The target is a DUF1330 domain-containing protein from Pseudomonadota.

Target sequence: MSPPRCYMIIIARLGDRQRFLDGYARAVPPLVEKFGGRYVIRGSGGRFLEGGWCDNPSALVSEWPSKAAALAFWNSPEYAEAKKLREGAGDFQVLLIEAA

Starting nanobody, numbered sequentially along the chain: EVQLVESGGGLVQAGGSLRLFCAASGFTFSDYSIAWLRQAPGKRREWVADIGSLGSTLYADSVKDRFTISRDNAKNTVSLQMNSLKPEDTAIYFCARTHDDWWFYNLGRVSAYAYWGQGTQVTVSS

Predicted starting complex, target first:
């Protein structure tokens, strides 16, 4: 029996785009790949149709073979180091959710 | 129009050094990661190194500690200093820029790059 797919959904308001792109955005994709994830949406210049908290949000969605795989990435020492590169670069909401 | 022009290739003996240059134009150079990739005869292109807009660097394991990538935003150039060259480093070396909407691509993969120069030949003899 295979575990359900899991999705990590990030909605962000970026402040210092250049620093975010040169730091966090470069460091994280190899880690996502290493831990078995893949990006399925890479969105910038979004628009909330209702209930939004910023103009032009960015969104990332990664797909994971299981919740355990996604959490292994999230809790990894490698990600903890990479996450520091995000500090001060914007405001982030991160949701992990299993598909049916 | 995005243009990338490589130079500095040539013939060098094993153990030697060579410095490659890439001149960029047609885009806001300081906004993009630039990479060096290479293609040996009969093989697929492989990523060698890249440098982010603020100077962060990544290297393929095969060249780590031997190659150094650097950029000069005032001159719109990227260079690759290649030391301790081996015959296995023989290839056409390409300068490449990422896609326009490049964020969250794995920059260690060929698929991250959309714009390429014509390449410069590096030949390392034993």
């Amino acid at each position: 029996m295979s575990p359900p797919r899991c999705y990590m959904i990030i909605i962000a308001r970026l402040g210092d785009r250049q620093r975010f792109l040169d730091g966090y955005a470069r460091a994280v994709p190899p880690l996502v790949e290493k831990f078995g994830g893949r990006y399925v949406i890479r969105g910038s210049g979004g628009r909330f149709l209702e209930g939004g908290w910023c103009d032009n949000p960015s969104a990332l969605v990664s797909e994971w073979p299981s919740k355990a795989a996604a959490l292994a990435f999230w809790n990894s020492p490698e990600y903890a180091e990479a996450k520091k590169l995000r500090e001060g670069a914007g405001d982030f909401q991160v949701l992990l959710i299993e598909a049916a | 129009e995005v243009q990338l022009v490589e130079s500095g290739g040539g013939l060098v003996q094993a153990g030697g050094s060579l410095r490659l240059f890439c001149a960029a134009s047609g885009f806001t150079f300081s906004d993009y990661s630039i990479a060096w990739l290479r293609q040996a005869p009969g093989k697929r292109r492989e990523w060698v190194a890249d440098i982010g807009s603020l100077g962060s660097t990544l290297y393929a394991d095969s060249v780590k500690d031997r190659f150094t990538i650097s950029r000069d935003n005032a001159k719109n150039t990227v260079s690759l200093q290649m030391n301790s060259l081996k015959p296995e480093d023989t290839a056409i070396y390409f300068c490449a820029r990422t896609h326009d909407d490049w964020w969250f691509y794995n920059l260690g993969r060929v698929s991250a790059y959309a714009y390429w120069g014509q390449g410069t030949q590096v030949t390392v003899s034993s």

All structures and binding changes described here are computational predictions, and none has been confirmed by measurement.

The first variant combines L54Y in CDR2 with F104V in CDR3. Binder L54 lies against target Q18, R19 and D22. Binder F104 nestles among target F20, Y24, A25, V28, P29, Y39 and L60, and its backbone hydrogen-bonds to target R42. Carrying both substitutions, the binder is predicted to bind far more weakly than the starting design, which remains the current lead. The variant cannot be placed reliably on the target, so its contacts are unknown. Valine is probably too small for the hydrophobic pocket that phenylalanine fills, although L54Y may share the blame.

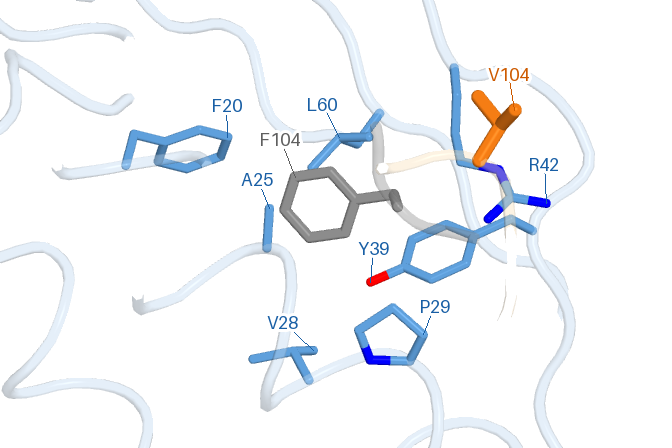
The F104V site, with the old side chain in gray, the new one in orange, and target F20, A25, V28, P29, Y39, R42 and L60 in blue. Here and below, any dashes link polar atoms that lie close in one sampled model; only those that persist from model to model count as bonds in the text.

In CDR1, S33P replaces a serine that hydrogen-bonds to target R26. Once this substitution is made, the predicted interaction is about as strong as before, and the current lead is kept. Proline makes no lasting contact with the target. In CDR3, W102 gains contact with target A25 and R26 and F104 with R42, while W103 loses target F20, R42 and G43. Either the serine's hydrogen bond contributes little, or these shifts offset its loss.

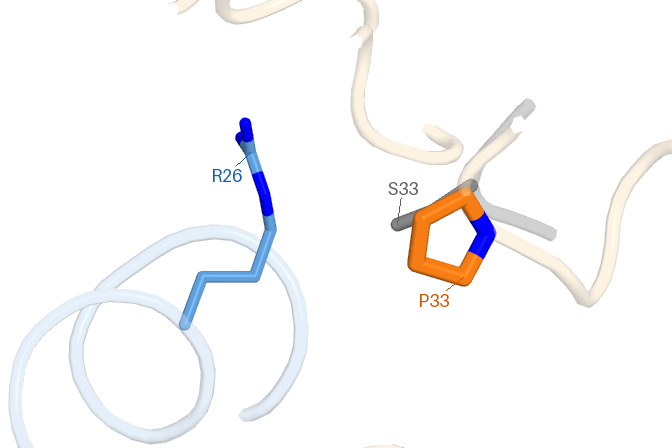
The S33P substitution beside target R26.

The substitution W102Y exchanges one aromatic residue for another in CDR3, where the tryptophan rests against target L21. In terms of predicted binding, the variant is improved, and it becomes the current lead. Tyrosine keeps the contact with L21, and the backbone of binder D31 gains a hydrogen bond to target Q18. The smaller ring may let the loops settle more comfortably against the target helix.

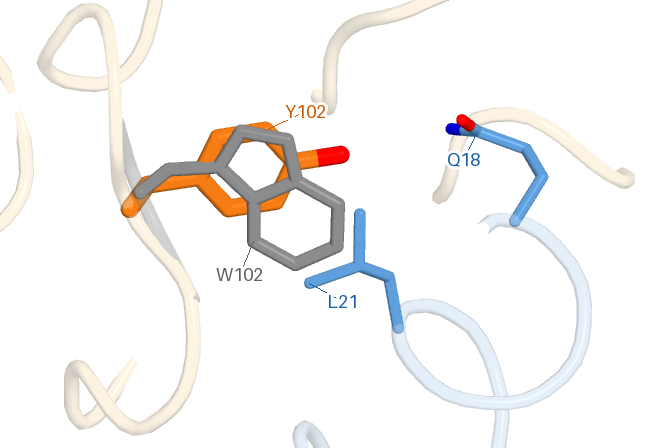
The W102Y substitution with target Q18 and L21.

The next variant pairs S53N in CDR2 with W103L in CDR3. Binder S53 hydrogen-bonds to target Q18 and, through its backbone, to D22, while W103 in the current lead touches target L14, F20, L21, R42 and S58. The prediction classes this double mutant as affinity-enhancing, and both substitutions are carried forward. N53 keeps the serine's bonds, adds one to the backbone of target Q18 and lies against D22. L103 retains only target F20 and L21, and the contacts of binder D31 with target Q18 and of binder L107 with target R26 fall away. The longer reach of asparagine may help, or leucine may fit with less strain than tryptophan, but the two effects cannot be separated.

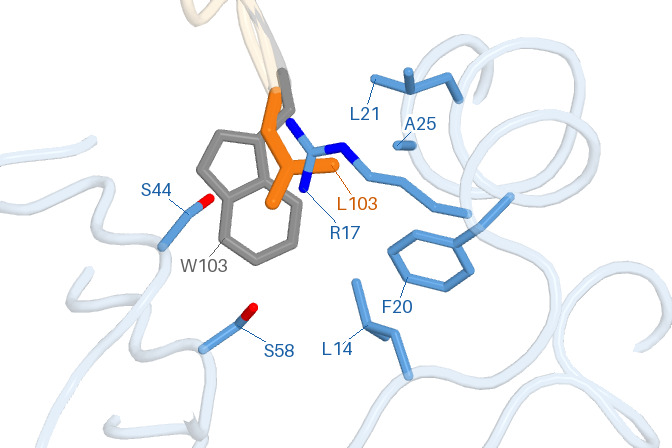
The W103L site among target L14, R17, F20, L21, A25, S44 and S58.

Two CDR3 substitutions, F104W and N106L, are then made together. Binder F104 occupies the pocket that includes target F20, Y24, Y39 and L60, and N106 touches target P30 and hydrogen-bonds to E33. This variant is predicted to be a far weaker binder than the current lead and is set aside. No dependable model of its complex emerges. Tryptophan may be too bulky for the pocket, and a leucine side chain cannot hydrogen-bond to E33, so either change could account for the result.

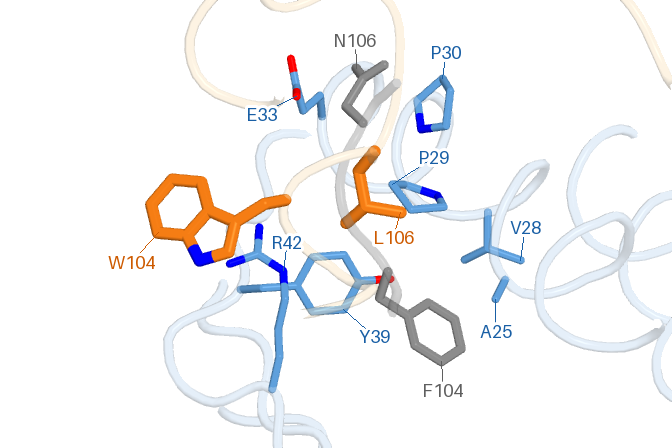
F104W and N106L laid onto the earlier design's pose, with target A25, V28, P29, P30, E33, Y39 and R42.

The substitution Y102W returns tryptophan to the CDR3 position where tyrosine touches target L21. Carrying it, the binder is expected to be greatly impaired relative to the current lead, so tyrosine stays. Tryptophan still touches L21, and hydrogen bonds even appear from binder D31, S33 and N53 to target Q18, R26 and the D22 backbone, respectively, although binder S56 no longer rests against R26. These contacts do not explain so large a loss. Nevertheless, the predictions prefer tyrosine here both before and after the changes at positions 53 and 103, and extra modelled hydrogen bonds evidently need not mean a better design.

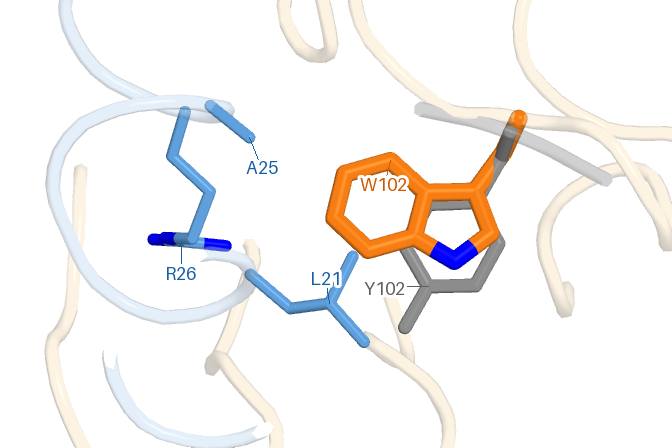
The Y102W substitution near target L21, A25 and R26.

Next, N53S in CDR2 is combined with G108R in CDR3. Binder N53 engages target Q18 and D22, whereas G108 has no persistent target contact. Once these substitutions are made, the computed interaction is severely undermined, and neither is kept. Serine gives up the bond to the Q18 backbone and the close packing with D22. Binder R108 reaches target P30, binder L107 regains target R26, and binder S56 trades its packing against R26 for a hydrogen bond. The result is consistent with a useful role for N53, but replacing a flexible glycine could also strain CDR3.

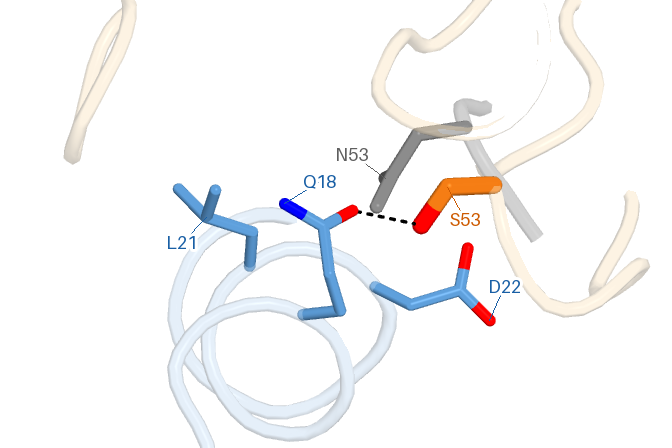
The N53S site with target Q18, L21 and D22.

Another variant carries D101S and Y105N, both in CDR3. Binder D101 forms a salt bridge with target R17, and Y105 lies against target R42. Predicted binding is heavily impaired, and the current lead stands. The variant's position on the target is too uncertain for contacts to be assigned. Serine lacks the charge for a salt bridge, and asparagine lacks a broad ring to lay against arginine, so the pair plausibly loosens the hold on both target arginines.

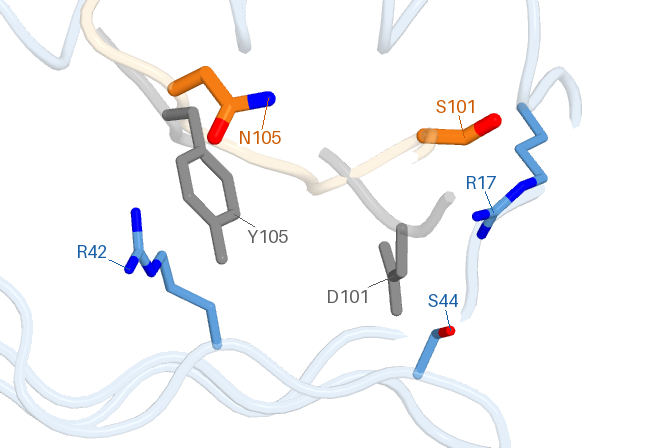
The Y105N and D101S substitutions with target R17, R42 and S44.

The CDR2 substitution L54K replaces a leucine that lies across target Q18, R19 and D22. This mutant is classed by the prediction as strongly affinity-reducing and is not retained. Lysine keeps the contacts with Q18 and D22, including the backbone hydrogen bond, but loses R19. Binder S56 again switches from packing to hydrogen bonding at target R26. Although the acidic D22 might seem a good partner for lysine, the nearby R19 is positive, and an uncharged side chain probably suits this mixed surface better.

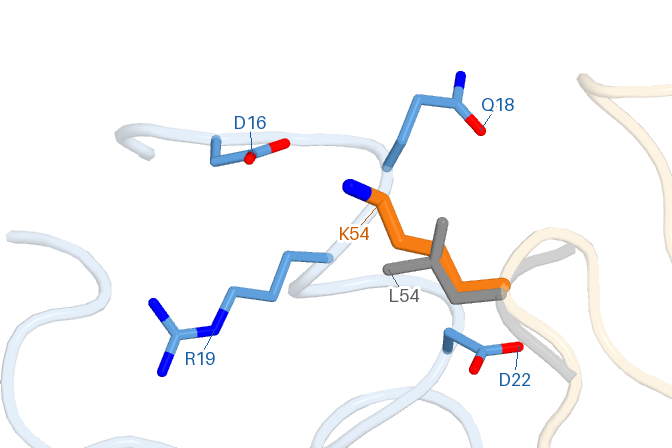
The L54K substitution with target D16, Q18, R19 and D22.

In CDR1, S30N alters a serine that only grazes target Q18. The S30N variant is predicted to bind much like the current lead, which is therefore kept. Asparagine makes the same marginal contact, suggesting that this position lies at the rim of the interface, where one small polar residue serves as well as another.

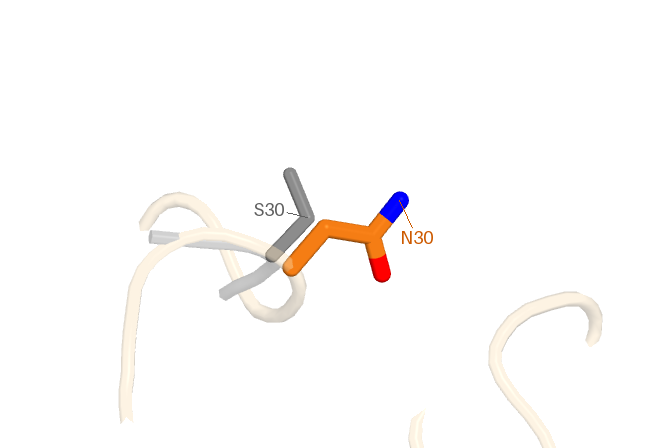
The S30N substitution, with no target residue close enough to be drawn.

The substitution Y105R changes the CDR3 tyrosine that rests against target R42, a strand residue. Carrying arginine here, the binder has lower predicted affinity than the current lead, and tyrosine is retained. R105 still contacts R42, but it brings like charges close together. The backbone hydrogen bond to R42 also passes from binder F104 to L103, alongside some rearranged contacts at binder N53 and S56. Repulsion is the likely cost, since an aromatic ring can lie against arginine without that penalty.

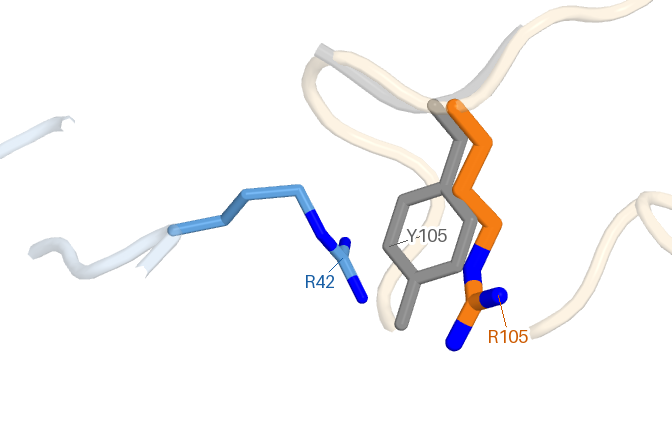
The Y105R substitution next to target R42.

Also in CDR3, L103D replaces the leucine that touches target F20 and L21. Once it is made, the interaction is predicted to be greatly weakened, and the current lead is unchanged. No trustworthy bound arrangement is found. Aspartate is close to leucine in size, so the probable cause is chemical: a charged group is costly to strip of water and gains little from hydrophobic neighbours. Both tryptophan and leucine offer this patch a nonpolar surface.

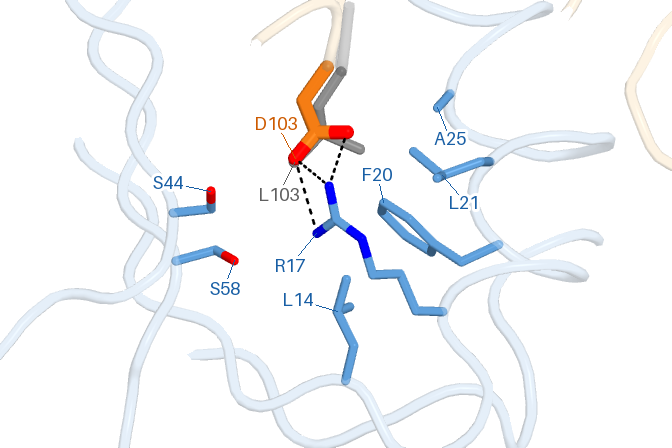
The L103D site among target L14, R17, F20, L21, A25, S44 and S58.

The substitution D31E lengthens an acidic CDR1 side chain that only brushes target Q18. In computed binding, the variant is improved, and it becomes the current lead. Glutamate now rests against Q18, and binder L107 regains contact with target R26. Because the charge is unchanged, the gain plausibly comes from the reach of the additional methylene group.

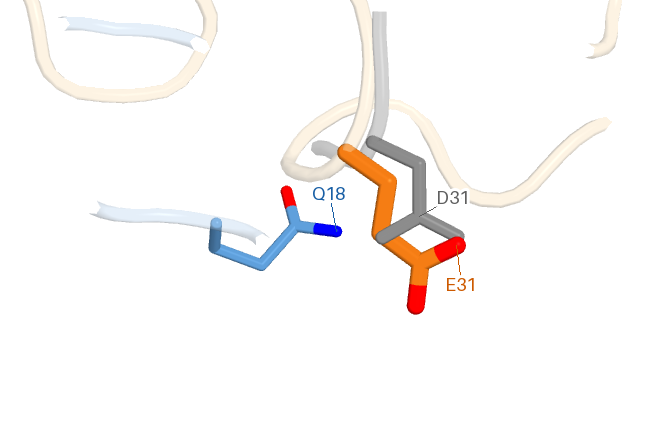
The D31E substitution beside target Q18.

The following variant joins S33K in CDR1 with G55A in CDR2. In the current lead, S33 makes only glancing contact with target R26, as G55 does with target D22. The prediction classes the pair as strongly affinity-reducing, and both are dropped. The complex cannot be modelled with any assurance. Lysine would put bulk and positive charge near R26, which proline at this position does not, while alanine might distort a turn that needs glycine. Their separate effects are unknown.

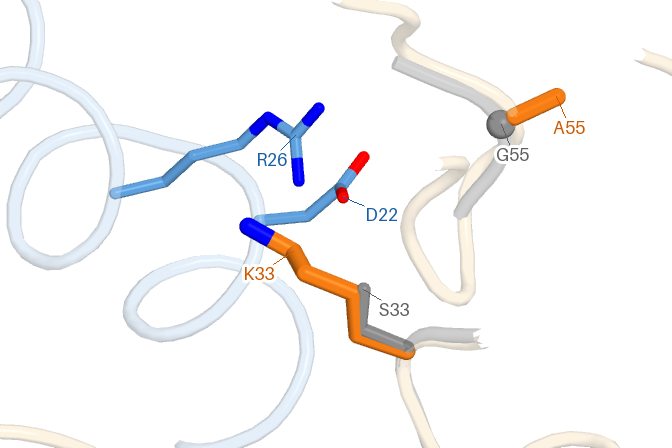
S33K and G55A laid onto the earlier design's pose, with target D22 and R26.

In CDR2, G52Y adds an aromatic side chain where glycine lies just within reach of target D22 and R26. The G52Y variant is expected to be a much weaker binder than the current lead and is discarded. It too has no well-defined placement on the target. Slight contact need not mean spare room, and the ring probably crowds the spot where neighbouring CDR2 residues bond to the target helix.

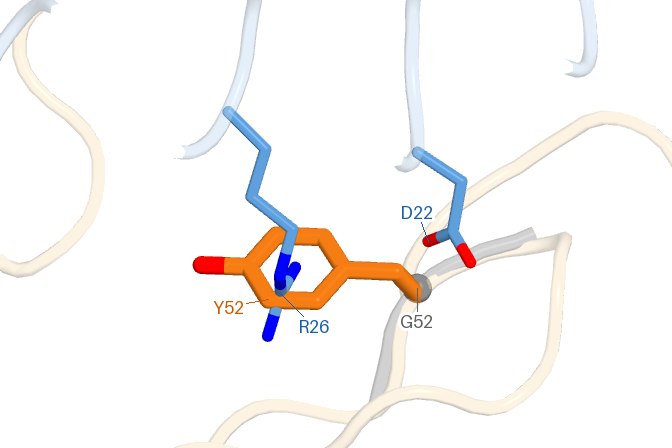
G52Y laid onto the earlier design's pose, with target D22 and R26.

The substitution L58Y, also in CDR2, replaces a leucine lying against target R26. Carrying it, the binder is essentially unchanged in predicted binding, so the current lead is kept. Tyrosine maintains the contact with R26. Binder F104 gains packing against target R42, while binder S56 and N106 lose packing against target R26 and E33, respectively, and binder D101 loses its hydrogen bond to target S44. Either side chain seems to give R26 an adequate surface to rest on.

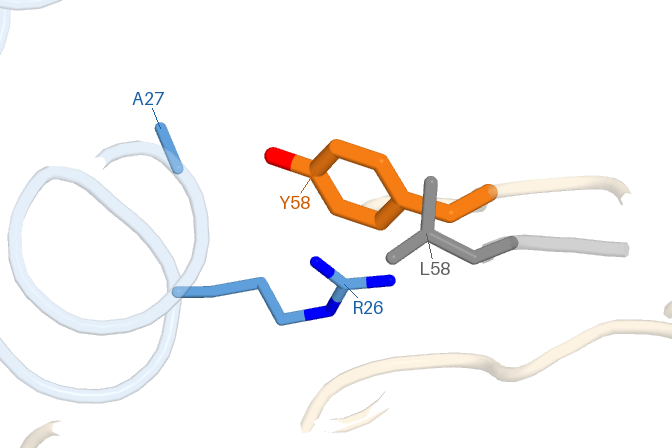
The L58Y substitution with target R26 and A27.

The best design overall carries D31E, S53N, W102Y and W103L. It is predicted to bind far better than the starting nanobody, and its interface is modelled with confidence.

Final sequence: EVQLVESGGGLVQAGGSLRLFCAASGFTFSEYSIAWLRQAPGKRREWVADIGNLGSTLYADSVKDRFTISRDNAKNTVSLQMNSLKPEDTAIYFCARTHDDYLFYNLGRVSAYAYWGQGTQVTVSS

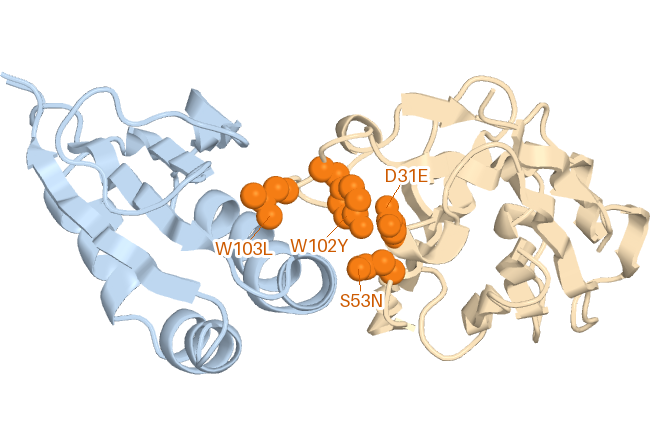
The whole final complex, with the target in pale blue, the binder in pale orange and the side chains that differ from the start as orange spheres.

Against this target, the predictions favor a hydrophobic CDR3 core surrounded by well-matched polar groups. Binder F104 fills the pocket between the target's helical face and its strand residues Y39 and L60. Smaller and larger replacements both fare poorly, though each is tested only alongside another substitution. Position 103 calls for a nonpolar side chain such as leucine against target F20 and L21, position 102 for tyrosine over tryptophan, and position 105 for an uncharged ring against target R42. Around this core, binder D50, D101 and R109 form modelled salt bridges with target R26, R17 and E33, respectively, and binder N106 also hydrogen-bonds to E33, although none of these residues is tested alone.

Along the target helix from Q18 to R26, the favored binder has glutamate at 31, leucine at 54 and hydrogen-bonding residues such as N53 and S56, while positions 30 and 58 allow some latitude. The predictions argue against positive charge beside the target's arginines, as at binder positions 54 and 105 and possibly 33. They also argue against an acidic residue at 103 and a bulky side chain in place of G52.